# Reading a nanobody interface, change by change

The target is a ubiquitin Mut7-C domain-containing protein from a Clostridiales bacterium: MIKIKLQVHGHLYWYAGKKYVLEVETEPQDMETILEQAGIPTGEVSFVAIDNKKLGLEHIPNDGDVIDVYPVVGGG

The starting binder is this nanobody: QVQLQESGGGLVQAGGSLRLSCAASGSISSSYDMGWYRQAPGKQRELVAAITSHGVKIYANSVKGRFTISRDNAANTVYLQMNSLKPEDTAVYYCNVARELFYEGEEDYWGQGTQVTVSS

This is the structural model for those sequences.
């Protein structure tokens, strides 16, 4: 199990239970799977970032990571 | 028909602990997400903790490290262990069972609520 902090941006607030910050405990796995299994639709997510470094959804986070989650923008 | 029954609320002094339980009557499969929301007077209902059908545990930042969610699928029961309680945790706590945790789904079920009051 890992414990991570998700910081969602923009309209992802509405897809993340009306919160900008969620604390998540999950099995080690890629960001796409974590987001889907936490109920956040990955079709609404463009990329993630850790320490301002942009990463794809295939990234596997470490325990204690603080992960910024950025939405898709524009007309889809 | 599914009914949810919360228990374990009450009055406790700051720093104390409570354990909430929520038992579902009826057929709730392990494919449902379960969680706890709370509402204080004059505020909107907010997520406190959830455990998804995939076993992912989600907490509001305000309860990190103090609250622990768990579920017993055989008993159709979700638990919330609340430690290090603070006066700002005072609220009515609602059990929730849903097919999709964050989106208004078809079979969303809510309990009647249990009062938690934390005195200083």
């Amino acid at each position: 199990m890992i414990k991570i902090k998700l910081q969602v941006h923009g309209h992802l607030y509405w897809y993340a239970g009306k919160k900008y910050v969620l604390e998540v405990e999950t099995e080690p796995q890629d960001m796409e799977t974590i987001l889907e299994q936490a109920g956040i639709p990955t079709g609404e997510v463009s990329f993630v970032a850790i320490d301002n470094k942009k990463l794809g959804l295939e990234h596997i986070p470490n325990d204690g990571d603080v992960i910024d989650v950025y939405p898709v923008v524009g007309g889809g | 028909q599914v009914q949810l029954q919360e228990s374990g609320g009450g009055l406790v002094q700051a720093g104390g602990s409570l354990r909430l339980s929520c038992a579902a009557s009826g057929s709730i499969s392990s494919s449902y997400d379960m969680g706890w929301y709370r509402q204080a007077p004059g505020k909107q209902r907010e997520l406190v903790a959830a455990i998804t059908s995939h076993g992912v545990k989600i907490y509001a930042n305000s309860v990190k490290g103090r609250f622990t969610i768990s579920r017993d699928n055989a008993a159709n029961t979700v638990y919330l262990q609340m430690n290090s309680l603070k006066p700002e945790d005072t609220a009515v706590y609602y059990c929730n069972v849903a097919r999709e945790l964050f989106y208004e789904g078809e079979e969303d079920y809510w309990g009647q609520g249990t009062q938690v009051t934390v005195s200083s």

Residues are numbered sequentially along each chain, not by an antibody scheme. The nanobody's CDR2 pairs backbone to backbone with an acidic target strand at Glu23 and Glu25, and leans on the target's helical Gln37 and Ala38. CDR3 lies against target Tyr15, Ala16 and Gly17, while the framework forms salt bridges with target Lys19 and Glu23.

Every structure and outcome here comes from computation, not from an experiment.

## 1. His54Tyr

Binder His54, in CDR2, rests against target Gln37. What does His54Tyr do?

Prediction: The modelled interface improves, and the change is kept. Tyr54 meets the same glutamine, perhaps covering it better with its larger ring.

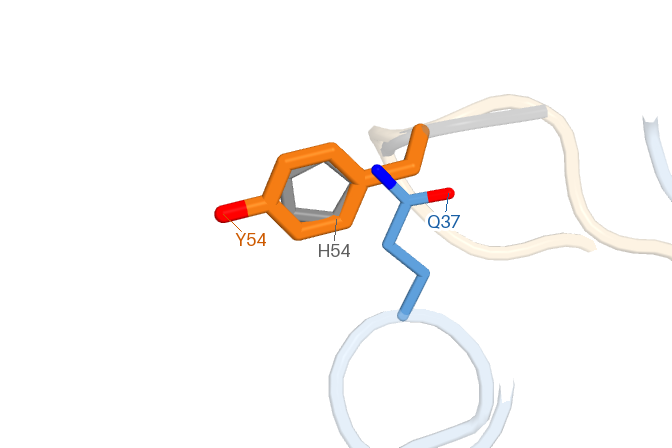
His54Tyr beside target Gln37, with the old side chain gray, the new one orange and the target blue. In every panel, a dashed line is a polar contact in that particular model; the text counts only contacts that most of the models share.

## 2. Glu106Ser and Asp108Ser

Neither of these acidic CDR3 residues touches the target consistently. Does replacing both with serine matter?

Prediction: The mutant comes out ahead, and both serines are carried forward. Neither makes a lasting contact, so contacts do not explain the gain. Less negative charge may suit an acidic target.

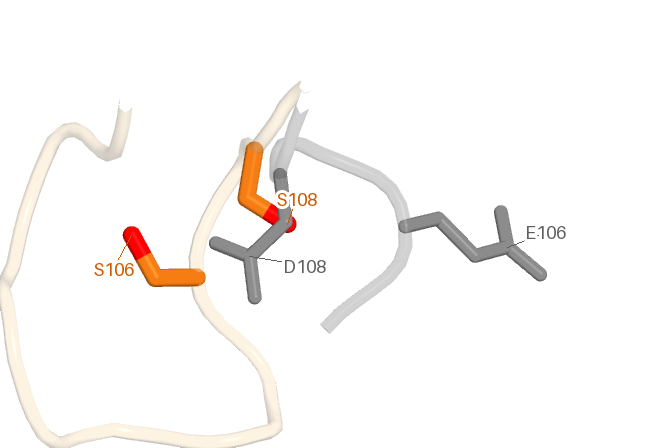
Glu106Ser and Asp108Ser, with the old binder overlaid on the new pose and no target residue near enough to draw.

## 3. Ser29Asp and Tyr103Arg

Ser29 in CDR1 and Tyr103 in CDR3 also lack regular target partners. What if they become charged?

Prediction: This is a better predicted binder and becomes the best design so far. Arg103 grazes target Pro41, while binder Phe102 loses target Leu22 and binder Glu104 loses a salt bridge to target Lys18. These shifts offer no clear reason for the gain.

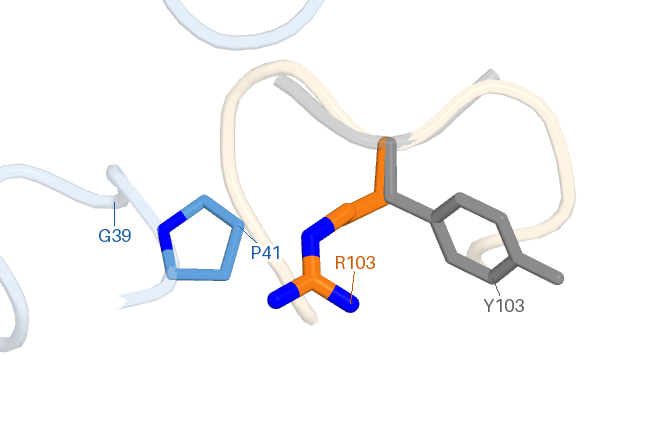
Tyr103Arg near target Gly39 and Pro41.

## 4. Tyr54Phe and Phe102Met

Binder Tyr54 touches target Gln37, and Phe102 in CDR3 covers target Tyr15, Ala16 and Gly17. What happens when one loses its hydroxyl and the other its ring?

Prediction: The calculation strongly disfavors the pair and finds no reliable binding arrangement. Flexible methionine may replace a flat ring poorly, though either change could be responsible.

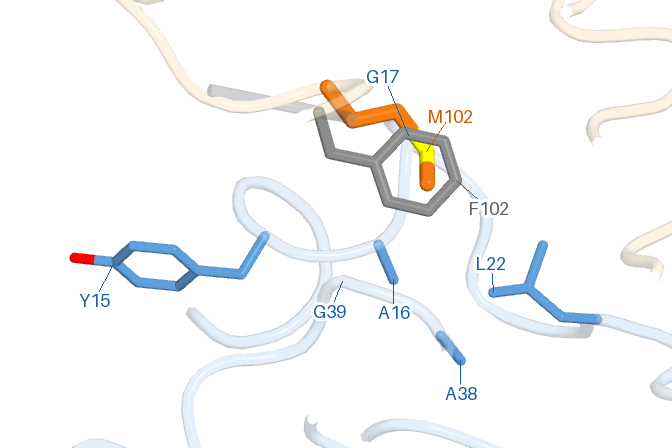
Phe102Met overlaid on the earlier pose, near target Tyr15, Ala16 and Gly17.

## 5. Gly55Asp and Tyr59Lys

In CDR2, Gly55 brushes target Glu25, and Tyr59 shares a backbone hydrogen bond with target Glu23. How do charges fare here?

Prediction: The mutant falls far behind. Lys59 keeps the backbone bond and adds packing and a salt bridge to Glu23, while Asp55 lightly touches target Met1 and Glu25. Binder Ala60 meets target Lys19, and binder Lys64 approaches target Lys5. Repulsion between like charges may outweigh the new bridge.

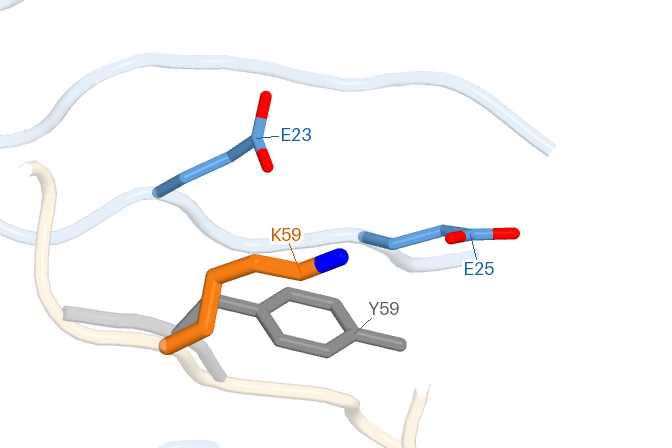
Tyr59Lys with target Glu23 and Glu25.

## 6. Lys57Glu

Binder Lys57 lies against target Glu25, and their backbones are hydrogen bonded. What does reversing its charge do?

Prediction: The change is predicted to destabilize the complex greatly, leaving the nanobody's placement uncertain. Glutamate could make the same backbone bond, so its side chain is probably repelled by Glu25.

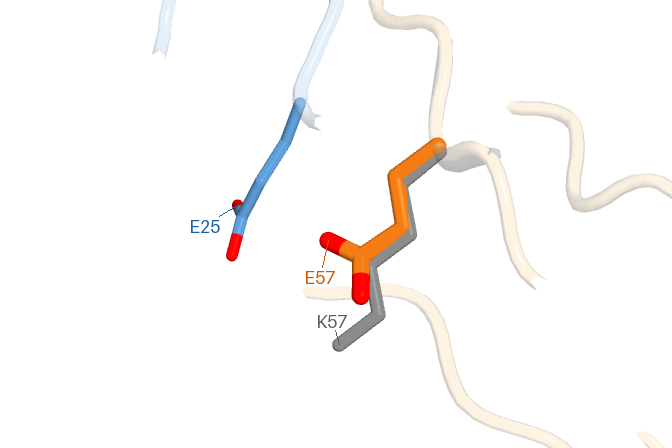
Lys57Glu overlaid on the earlier pose, beside target Glu25.

## 7. Ile58Lys and Leu101Lys

Ile58 in CDR2 nestles against target Leu22 and Ala38, and Leu101 in CDR3 skims target Ala38 and Gly39. What if both become lysine?

Prediction: This is a much poorer predicted binder, with no dependable pose. Burying a charge in the hydrophobic patch around position 58 is a plausible cost, but that change is not tested alone.

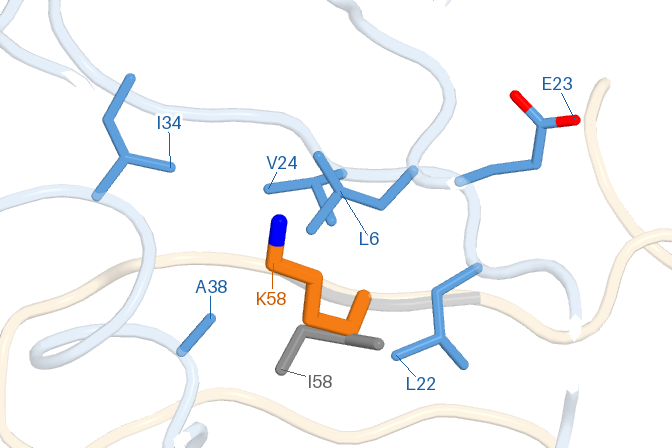
Ile58Lys overlaid on the earlier pose, among target Leu22, Val24, Ile34 and Ala38.

## 8. Tyr54His

Binder Tyr54 still rests on target Gln37. How does histidine compare in the best design so far?

Prediction: The two come out about level, and tyrosine stays. His54 keeps the Gln37 contact, although binder Thr52 no longer presses on target Ala38. Tyrosine's earlier advantage may depend on the surrounding sequence.

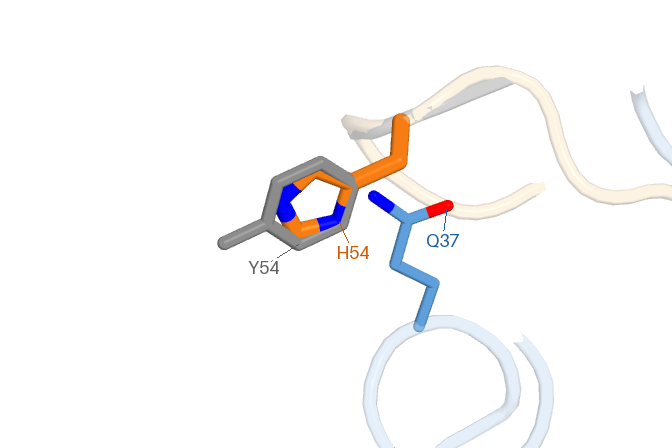
Tyr54His beside target Gln37.

## 9. Leu101Tyr and Glu104Ile

In CDR3, Leu101 only just reaches target Ala38 and Gly39, and Glu104 now has no consistent partner. What do a ring and a hydrophobic branch bring?

Prediction: The modelled interface deteriorates sharply. With no trustworthy pose, the cause is unclear; added bulk or lost charge might reshape the loop around binder Phe102.

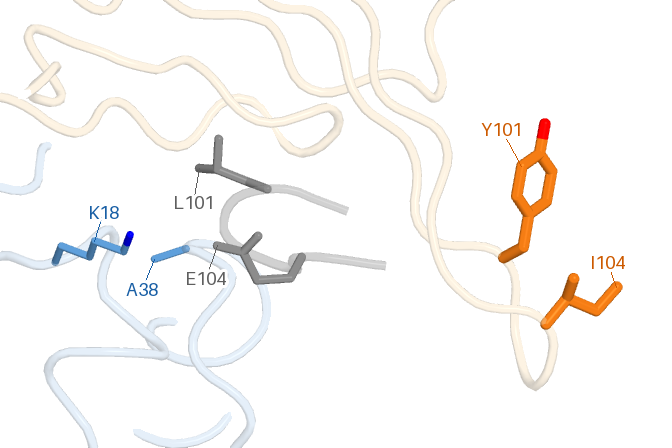
Leu101Tyr and Glu104Ile overlaid on the earlier pose, with target Lys18 and Ala38.

## 10. Lys57Tyr and Phe102Met

Binder Lys57 pairs with target Glu25, while binder Phe102 spans target Tyr15 to Gly17. What if the first gains a ring and the second gives one up?

Prediction: The mutant is heavily disfavored and cannot be placed with confidence. It removes both a positive charge beside Glu25 and an aromatic contact, and either loss could matter.

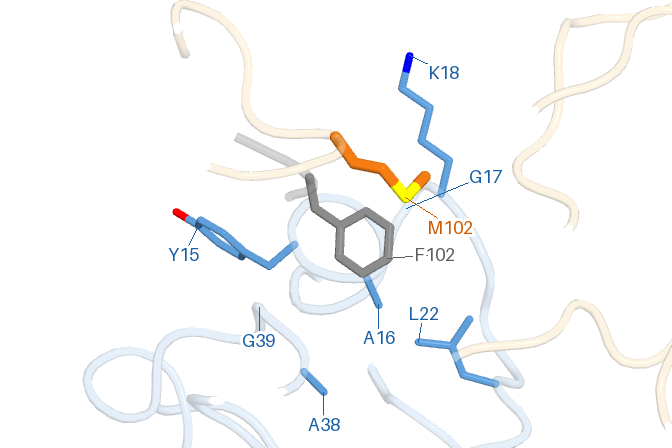
Phe102Met overlaid on the earlier pose, near target Tyr15, Ala16, Gly17 and Lys18.

## 11. Tyr54Leu and Phe102His

Binder Tyr54 meets target Gln37, and binder Phe102 meets target Tyr15 to Gly17. How do leucine and histidine serve in their places?

Prediction: The pair trails by a wide margin, without a convincing complex. Histidine may be too small and polar for position 102, though leucine's share of the loss is unknown.

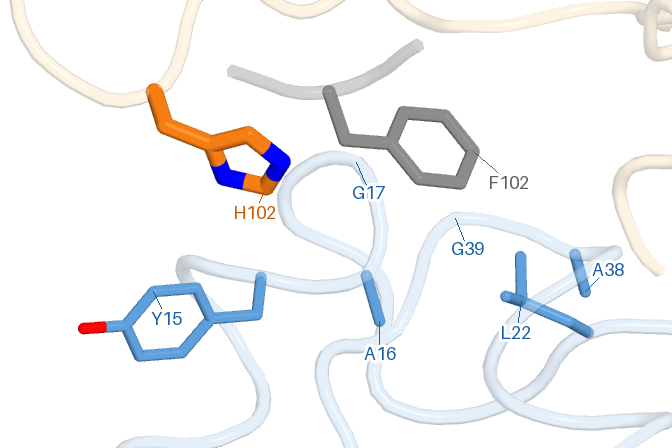
Phe102His overlaid on the earlier pose, near target Tyr15, Ala16 and Gly17.

## 12. Val56Leu

Val56 in CDR2 fits against target Thr26, Gln37 and Ala38. What does one more carbon do?

Prediction: The mutant is a far poorer predicted binder. Leu56 keeps those partners and also reaches target Val24 and Ile34, but binder Thr52 loses its hydrogen bond to the Gln37 backbone and its contact with Ala38. The larger side chain seems to gain contacts at its neighbor's expense.

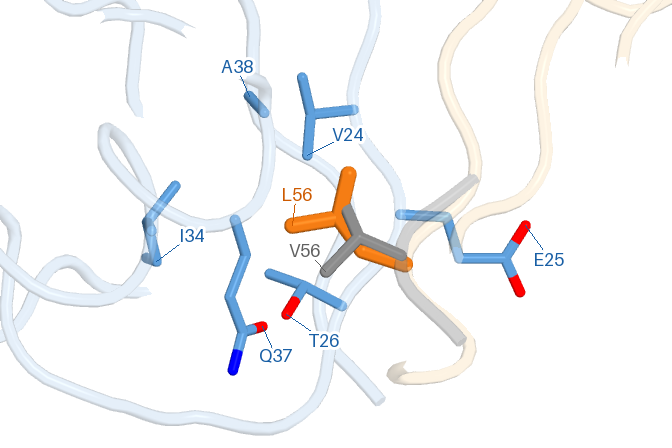
Val56Leu among target Val24, Thr26, Ile34, Gln37 and Ala38.

## 13. Asp29Ser and Tyr54His

Binder Asp29 has no regular target contact, and binder Tyr54 touches target Gln37. What if both return to their starting residues?

Prediction: The result is essentially unchanged, so Asp29 and Tyr54 remain. Ser29 finds no steady partner, and His54 still meets Gln37. Since Asp29 appears dispensable, Arg103 is the likelier source of the gain in mutant 3.

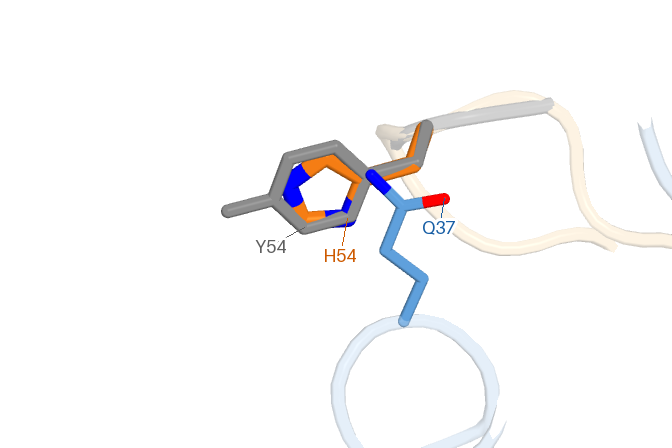
Tyr54His next to target Gln37.

## 14. Lys57Met and Tyr59His

Binder Lys57 and Tyr59 bond through their backbones to target Glu25 and Glu23. What follows from changing both side chains?

Prediction: The calculation strongly disfavors this mutant and leaves its pose unresolved. Strand pairing may rely on side-chain support, such as lysine's attraction to Glu25, but the two effects cannot be separated here.

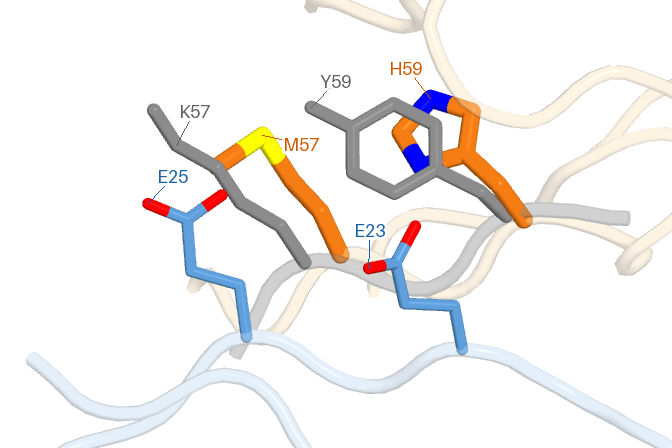
Lys57Met and Tyr59His with target Glu23 and Glu25.

## 15. Tyr59His and Leu101Met

Binder Tyr59 pairs with target Glu23, and binder Leu101 brushes target Ala38 and Gly39. How do histidine and methionine compare?

Prediction: The modelled interface deteriorates greatly. His59 keeps the backbone bond, but Met101 makes no lasting contact. Binder Lys64 loses its bridge to Glu23 and nears target Lys5, while binder Phe102 loses target Ala16. The same lysines approach in mutant 5, hinting that Tyr59 helps position Lys64.

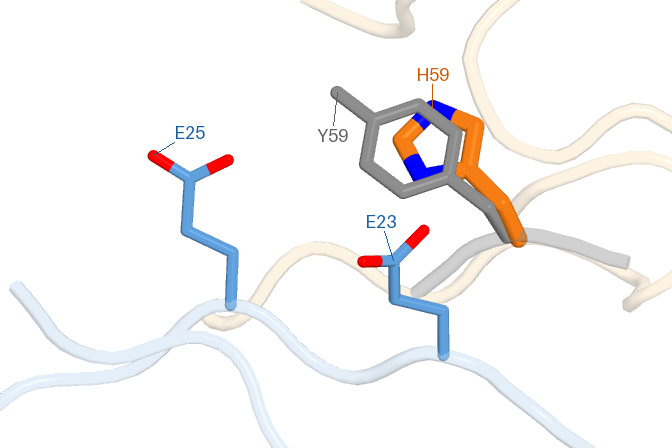
Tyr59His with target Glu23 and Glu25.

## 16. Thr52Asn

Thr52 in CDR2 hydrogen bonds to the backbone of target Gln37 and touches target Ala38. How does another small polar residue fare?

Prediction: Thr52Asn comes out far behind, with no reliable placement. Asparagine's polar group sits farther out, so it probably cannot reproduce threonine's close fit.

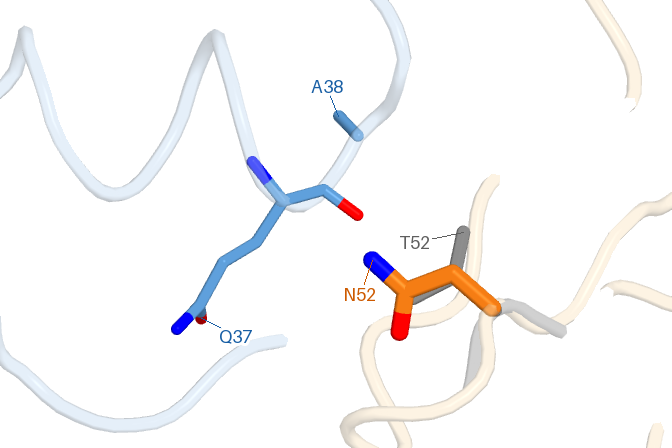
Thr52Asn overlaid on the earlier pose, beside target Gln37 and Ala38.

## 17. Tyr54Arg and Phe102Tyr

Binder Tyr54 lies on target Gln37, and binder Phe102 on target Tyr15 to Gly17. What if the first gains a charge and the second a hydroxyl?

Prediction: The pair is predicted to destabilize the complex severely, and no clear pose emerges. The hydroxyl may lack room or a partner, although arginine could also be the cause.

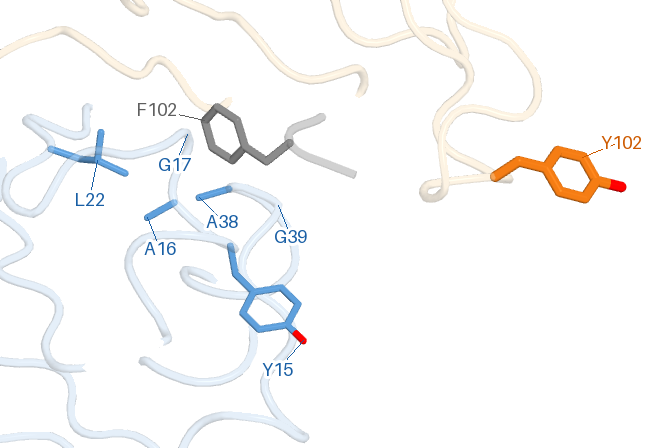
Phe102Tyr overlaid on the earlier pose, near target Tyr15, Ala16 and Gly17.

## What this target wants

The best design overall is mutant 3, which carries Ser29Asp, His54Tyr, Tyr103Arg, Glu106Ser and Asp108Ser. It is a far better predicted binder than the start, with a confidently modelled interface.

Its sequence is: QVQLQESGGGLVQAGGSLRLSCAASGSIDSSYDMGWYRQAPGKQRELVAAITSYGVKIYANSVKGRFTISRDNAANTVYLQMNSLKPEDTAVYYCNVARELFREGSESYWGQGTQVTVSS

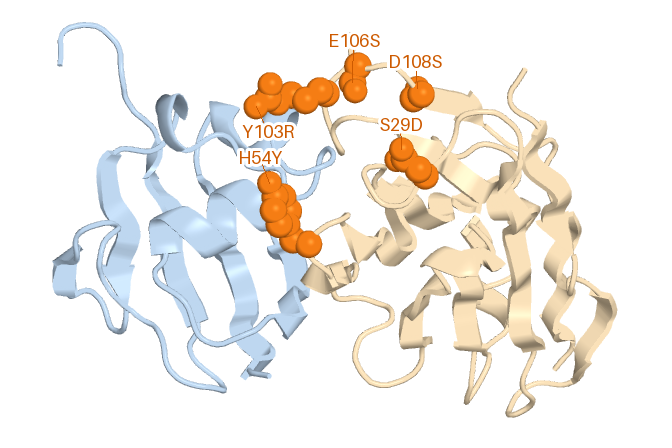
The final complex, with the target pale blue, the binder pale orange and side chains that differ from the start as orange spheres.

The predictions favor a CDR2 that pairs with the target's acidic strand through Lys57 and Tyr59. Beside the target helix, they favor a short hydrogen-bonding Thr52, a compact Val56 and a hydrophobic Ile58, with either tyrosine or histidine at 54. Framework Glu46 and Lys64 bridge to target Lys19 and Glu23, and framework Asn61 touches target Val21 and hydrogen bonds to Glu23.

In CDR3, they favor keeping Leu101 and the aromatic Phe102, although neither is ever changed alone. Making the rest of that loop less negative accompanies gains. The things to avoid are an acid facing target Glu25, extra bulk at binder position 56, asparagine at 52 and, more tentatively, a buried charge at 58.